# Mutating a minibinder against formaldehyde-activating GFA

The target is glutathione-dependent formaldehyde-activating GFA from Alphaproteobacteria.

Target sequence: MAAMGFRHQAETEIKDMPGANLITGGCLCGKRRYAFKGPPSHVGYCHCSMCRRATGGPFAVLVRTEKLSVQWSAPPALYRSSPIAVRGFCPDCGSPLFLQYDDDPRLRFTAGTLDRPDGLAPTDHYGVESRLPWDDSGPGLPAEETKERF

Starting binder: NEFYELLKAFNKEELIELAVEFFIEEGLVGEDLEEVLRNNDEEQAYEILAFLYMAFLEYAKEEAKKGDKEAKKLLKKLDKMAKKAEKKAKKQ

The predicted pose of the binder on its target:
């Protein structure tokens, strides 16, 4: 599937952070920190039930980048959350850090663990068949249901 | 690493002032960094700031090789940060 982020790299929204084309973040306790060169290839809402359970929120906001471009202060722990996906987290404080699909060279970081999430607004909704009925976030954005088959 | 060892000369409040001057006020990291540093012990706060310093240093070196003027400015700021830390460590 073509990366959504290629079409949504808004020239002014991401590139207007001069000297800050490096995106950083980390877990609550600080023992797992990450950095990667921006801009991300995609930022989106994920409403699927596994994202909700993995993060504890009503949805996740996921920030996608190339796995090989990520620097780590220490390796995260991994949990195989489905036949096709693993989730990275801090083994010391539990913070959920990323989602990775098998055979995908990209990582999807949790926006809540970014140091500067304010400039990385989501552009679309995914997994809307599981969206909570009281959630009205991201009005007017494109939306689609999950496509994964197990 | 060498920068981490320099940071040990700073108490928490001095470390936060350093982070504010060189990361937060420069727009490189959001204001949440101050809360993150306050909520961690000193040793972990040193590790957090040392990681940020090295990540931005490596980024700036790569981009400056490509002729990026903003990256060259960032390198100068990181050098000032290192010199400030060296000066603090020598007084210890």
């Amino acid at each position: 599937m073509a990366a959504m982020g290629f079409r949504h790299q808004a020239e002014t929204e991401i590139k207007d952070m001069p000297g800050a084309n490096l995106i950083t973040g980390g877990c609550l306790c600080g023992k797992r920190r990450y950095a990667f060169k921006g801009p991300p290839s995609h930022v989106g809402y994920c409403h699927c039930s596994m994202c909700r359970r993995a993060t504890g929120g009503p949805f996740a906001v996921l920030v996608r980048t190339e796995k090989l471009s990520v620097q780590w202060s220490a390796p995260p722990a991994l949990y195989r959350s489905s036949p096709i996906a693993v989730r990275g987290f801090c083994p010391d404080c539990g913070s959920p850090l990323f989602l990775q699909y098998d055979d995908d060279p990209r990582l999807r970081f949790t926006a809540g663990t970014l140091d500067r999430p304010d400039g990385l607004a989501p552009t679309d909704h995914y997994g809307v068949e599981s969206r909570l009925p009281w959630d009205d976030s991201g009005p007017g954005l494109p939306a689609e249901e999950t496509k994964e088959r197990f | 690493n060498e920068f981490y060892e320099l940071l040990k000369a700073f108490n928490k409040e001095e470390l936060i002032e350093l982070a504010v001057e060189f990361f937060i006020e420069e727009g490189l990291v959001g204001e949440d960094l101050e809360e993150v540093l306050r909520n961690n012990d000193e040793e972990q706060a040193y590790e957090i700031l040392a990681f940020l310093y090295m990540a931005f240093l490596e980024y700036a070196k790569e981009e400056a090789k490509k002729g990026d003027k903003e990256a060259k400015k960032l390198l100068k700021k990181l050098d000032k940060m290192a010199k400030k830390a060296e000066k603090k460590a020598k007084k210890q």

All structures and outcomes here come from computational predictions of the interface, not from measurements.

## G30Q, Q44Y, I48T

Q: In the starting binder, the first reference, G30 hydrogen-bonds to target D115, Q44 hydrogen-bonds to target G30, and I48 rests against target G30 and R33. What does replacing all three do?

A: Predicted binding is far weaker, with no reliable placement of the binder. Losing glycine's flexibility, a hydrogen bond or nonpolar packing could each contribute.

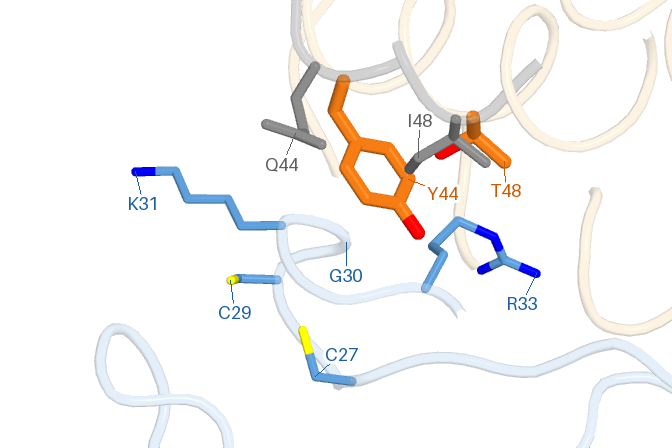
Q44Y and I48T overlaid on the reference pose near target G30, K31 and R33, with old side chains gray, new ones orange and target residues blue. Only one of the repeated predictions is pictured each time, with dashes for its possible hydrogen bonds; some don't hold up in repeat predictions, and the text doesn't count them.

## G27E, N40Y, F51T

Q: Binder G27 hydrogen-bonds to target R116, N40 grazes target L28–G30, and F51 lies across target strand residues R33–A35 and Q71–S73. How does this variant fare?

A: Predicted affinity falls sharply, and the pose becomes uncertain. Threonine probably cannot cover phenylalanine's broad patch, though the other mutations may share the blame.

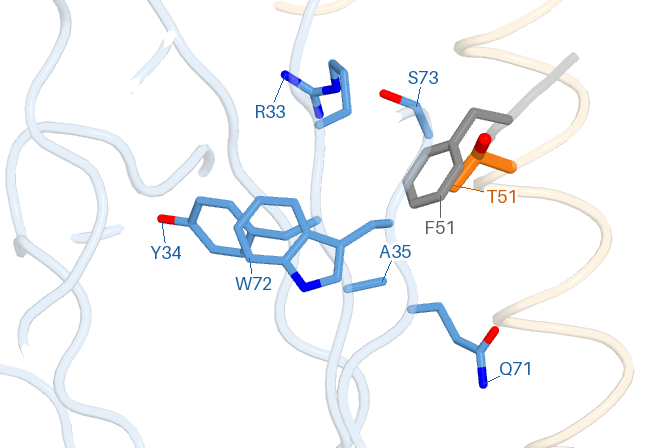
F51T beside target R33–A35 and Q71–S73.

## V36I, E42P, Q44E

Q: Binder V36 and E42 lack steady contacts, while Q44 hydrogen-bonds to target G30 and touches target K31. What happens when they change?

A: Predicted binding is stronger, and this variant becomes the reference. E44 loses the hydrogen bond but stays against target K31, whose positive charge may suit it. I36 brushes target L28–G30 and P42 makes no steady contact, so the credit is unclear.

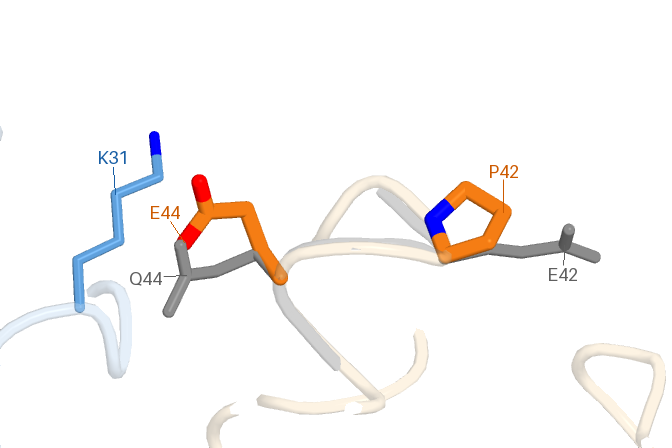
Q44E and E42P with target K31, the old binder overlaid on the new pose.

## N40Q, Y59V, A82M

Q: Binder N40 now hydrogen-bonds to target C29, Y59 on helix 4 touches target G19, N21, L22 and K37, and A82 has no steady partner. What is the effect?

A: The predicted effect is strongly negative. Q40 keeps the bond and M82 stays unengaged, but V59 reaches only target L22, suggesting that valine is too short.

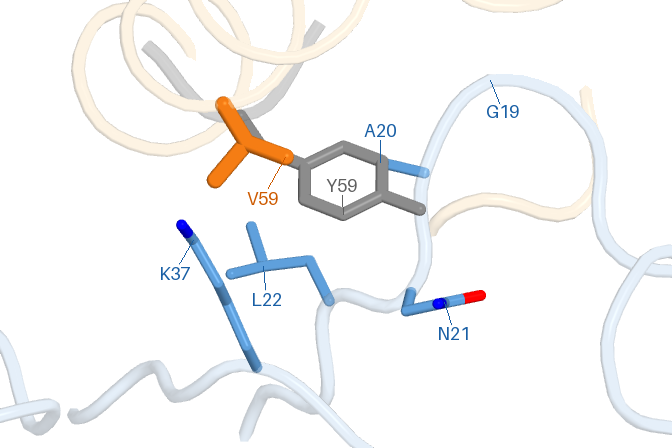
Y59V near target G19, N21, L22 and K37.

## L28I, E31Y, N40W

Q: Among these binder loop residues, L28 touches target M17, E31 has no steady partner, and N40 bonds to the backbone of target C29. Which way does predicted affinity move?

A: It falls steeply, although I28 bonds to target R116 and Y31 meets target E11. W40 leans on target L28 and C29 without the hydrogen bond, a plausible cost of exchanging a small amide for a bulky ring.

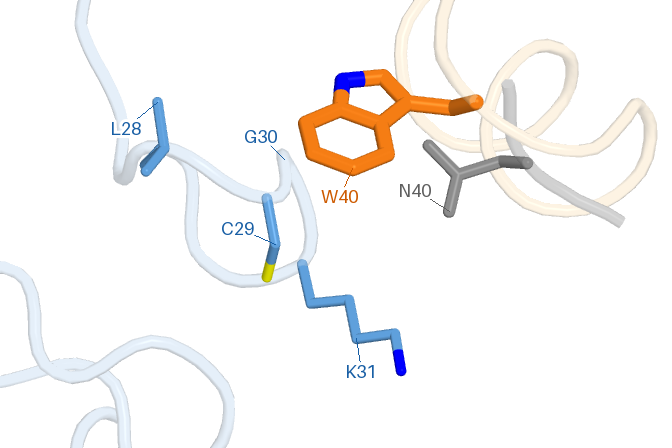
N40W beside target L28–K31.

## E25I, F56V, E70K

Q: Binder E25 has a backbone hydrogen bond to target K15, F56 covers target G19, L22 and T24, and E70 touches target P18. What follows from these mutations?

A: Predicted binding is weaker, and the binder shifts. I25 loses its contact, V56 retains only target L22, and K70 skims target D16. The shift makes these losses hard to separate.

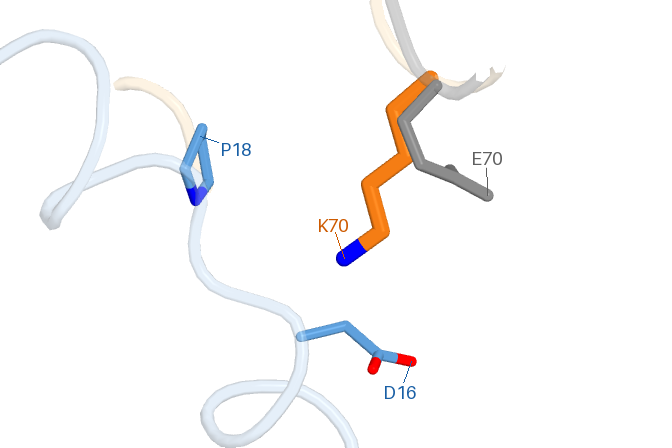
E70K near target D16 and P18.

## V20W, F56I, Y59F

Q: Binder V20 makes no steady contact, while F56 and Y59 both touch target G19 and L22, among others. How does this combination compare?

A: Predicted affinity falls. W20 stays unengaged, I56 keeps only target L22, and F59 keeps target N21, L22 and K37. Losing the ring at 56 or the hydroxyl at 59 may matter.

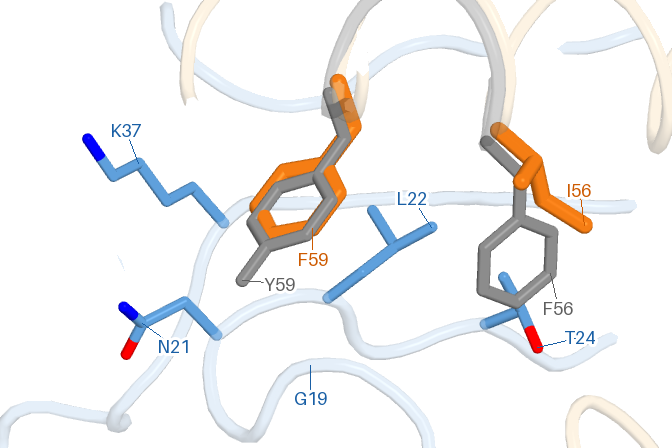
Y59F and F56I near target N21, L22, T24 and K37.

## E31Q, I36N, N40W

Q: Binder E31 is unpartnered, I36 brushes target L28–G30, and N40 bonds to target C29. What results here?

A: Predicted binding is much weaker, and no dependable pose emerges. N40W again accompanies a large loss, although polar N36 might also disturb helix 3.

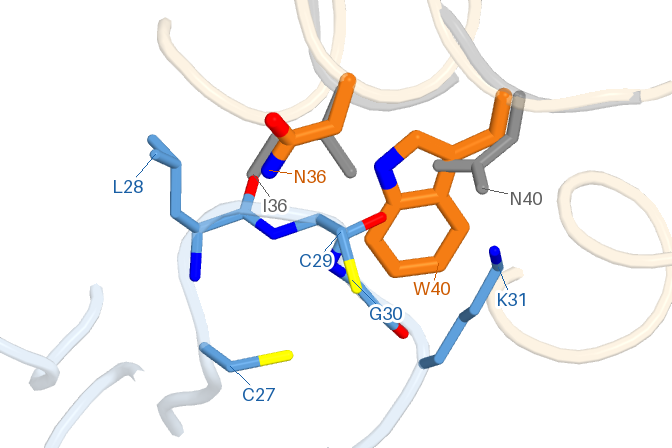
N40W and I36N overlaid on the reference pose beside target C27–K31.

## E35D, I36L, L52V

Q: Binder E35 lacks steady contacts, I36 lightly meets target L28–G30, and L52 rests on target T24. Do these conservative mutations matter?

A: The predicted effect is negative. D35 stays unengaged and L36 settles against target G30, but V52 only grazes target R33. Lost binder contacts with target P18 and G19 may contribute.

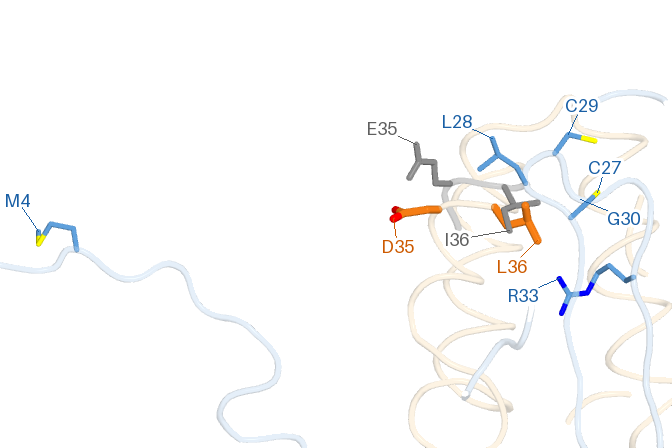
I36L and E35D with target C27–G30 and R33.

## Y59Q

Q: Binder Y59 spans target G19, N21, L22 and K37. What does glutamine do in its place?

A: Predicted affinity falls. Q59 retains only target L22 and K37. This single mutation isolates the position and suggests that a broad ring fits better than a flexible amide.

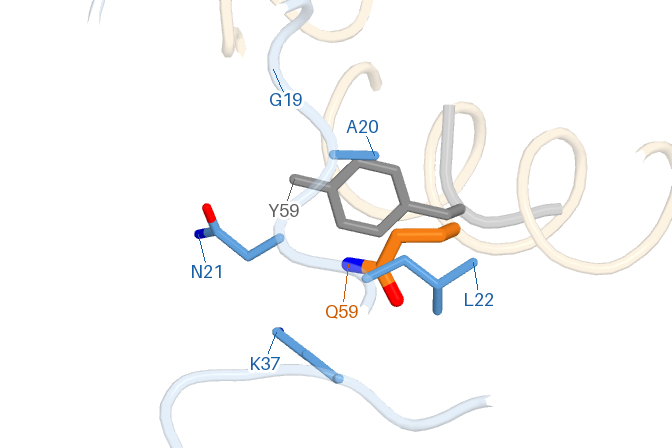
Y59Q near target G19–L22 and K37.

## L52D

Q: Binder L52, on helix 4, touches target T24. What if it becomes acidic?

A: Predicted affinity rises, and D52 joins the reference. It forms a salt bridge with target R33. That charge pairing apparently outweighs the lost packing against target T24.

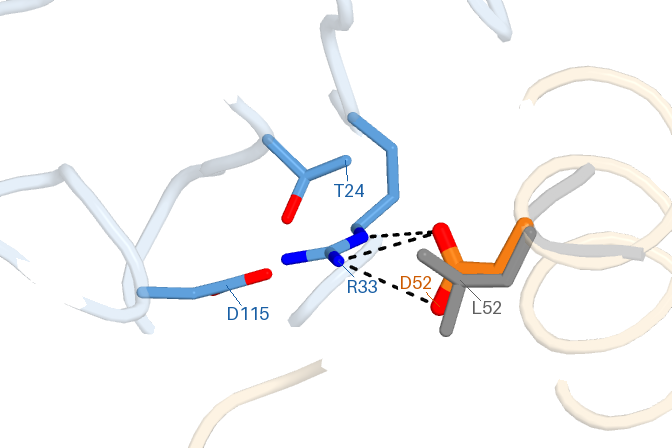
L52D with target T24, R33 and D115.

## E70K

Q: Binder E70, on helix 5, touches target K15 and the like-charged target D16. What does reversing its charge do?

A: Predicted binding is about the same, so E70 stays. K70 touches target P18 instead; relief from repulsion may be offset by lost contacts.

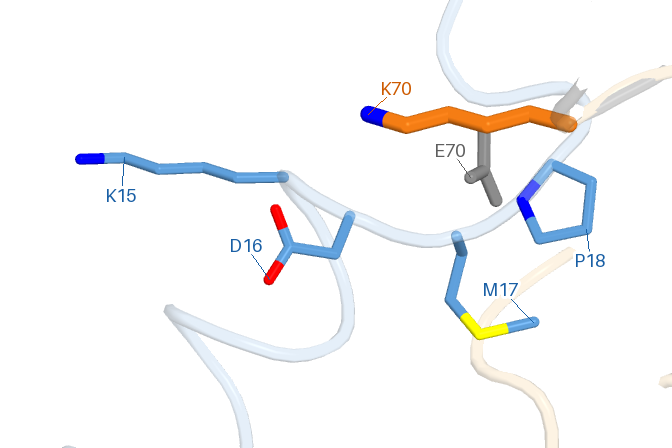
E70K beside target K15–P18.

## G27I, D52L, Y59V

Q: Binder G27 bonds to target R116, D52 pairs with target R33, and Y59 touches target N21 and L22. How do three aliphatic replacements fare?

A: Predicted binding is far weaker, and the pose moves. I27 grazes target P18, L52 returns to target T24, and V59 meets target A20 and L22. Undoing the salt bridge probably explains part of the loss.

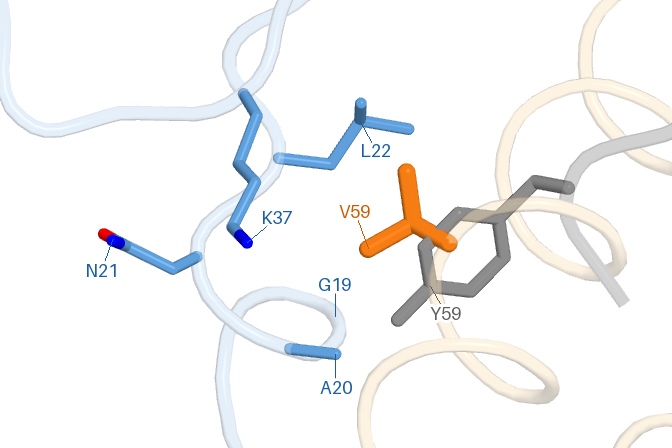
Y59V with target A20, N21 and L22.

## E31D, L33M, F56H

Q: Binder E31 and L33 have no steady partners, while F56 covers target G19, L22 and T24. What is the combined effect?

A: The predicted effect is positive, making this the reference. D31 forms a salt bridge with target R116, and M33 lies against target R33. H56 keeps only target L22, as valine and isoleucine did, so the new contacts may explain the gain, though no mutation is isolated.

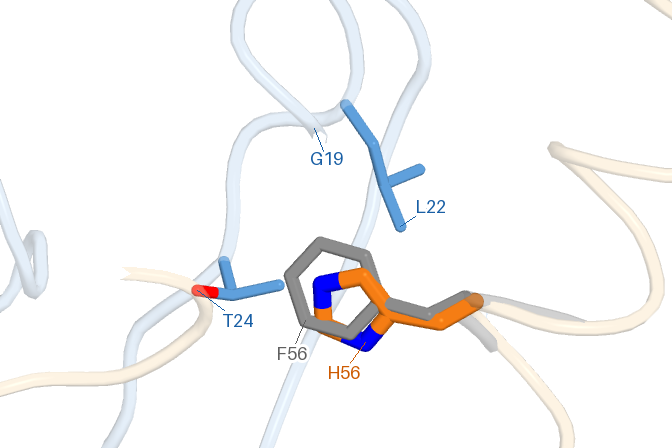
F56H near target G19, L22 and T24.

## G30T

Q: The backbone of binder G30 hydrogen-bonds to target D115. What does adding a side chain do?

A: Predicted affinity is essentially unchanged, and G30 stays. T30 keeps the bond and adds packing against target D115, so glycine seems dispensable here.

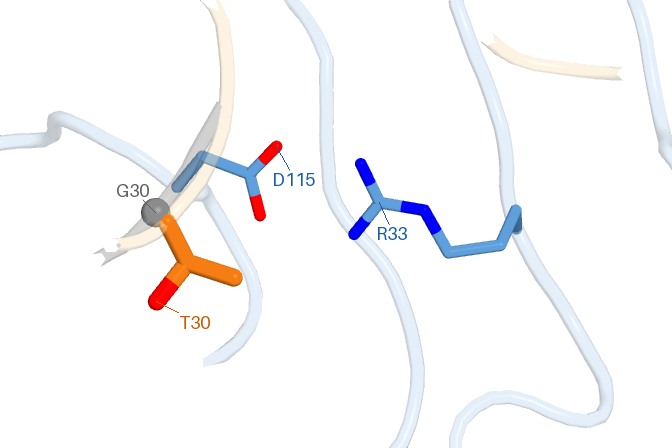
G30T near target R33 and D115.

## L6Y, F10Y, K91S

Q: Binder L6, F10 and K91 make no steady target contact. Does mutating them register?

A: The predicted effect is roughly neutral, and the reference stands. The replacements also stay off the target, which likely explains this.

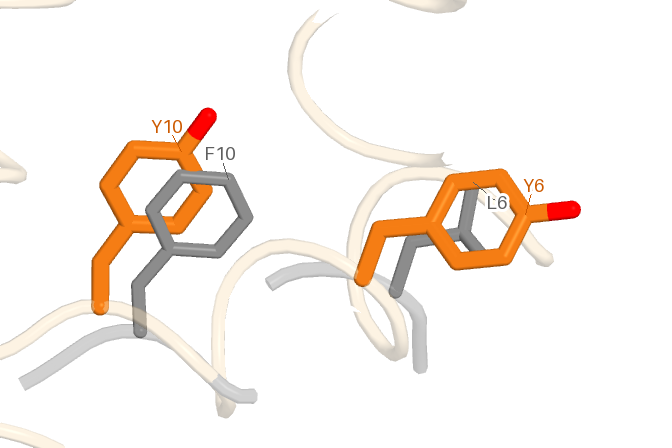
L6Y and F10Y, with no target residue close enough to draw.

## E34P

Q: Binder E34, in helix 3, has no steady target partner. What does proline do?

A: Predicted binding holds about level, and E34 is retained. P34 is likewise unengaged, while binder M33 loses contact with target R33, suggesting that this contact contributes little.

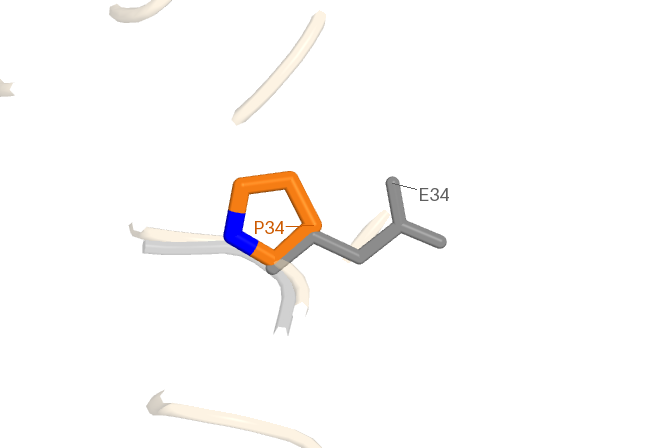
E34P, with no target residue close enough to draw.

## The resulting design

The best design carries E31D, L33M, V36I, E42P, Q44E, L52D and F56H, and its predicted binding is far stronger than the starting binder's.

Final binder: NEFYELLKAFNKEELIELAVEFFIEEGLVGDDMEEILRNNDPEEAYEILAFDYMAHLEYAKEEAKKGDKEAKKLLKKLDKMAKKAEKKAKKQ

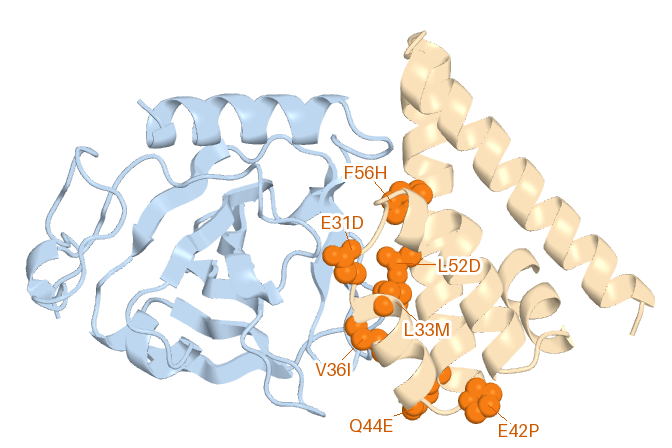
The final complex, with the target pale blue, the binder pale orange and mutated side chains as orange spheres.

## What this target wants

The predictions favor acidic binder residues facing the target's basic ones: D31 with target R116, E44 with target K31, D52 with target R33, and E63 with target K37. Only D52's benefit is isolated.

They also favor nonpolar and aromatic packing along binder helix 4: I48 against target G30 and R33, F51 across the target's strands, and Y59 over target N21, L22 and K37. At binder position 40, an amide suits the backbone of target C29.

Avoid replacing Y59 with a smaller, nonaromatic residue. Bulky rings at binder position 40, small branched residues at 51 or 56, and replacements of G27 also accompany weaker predicted binding, though always alongside other mutations.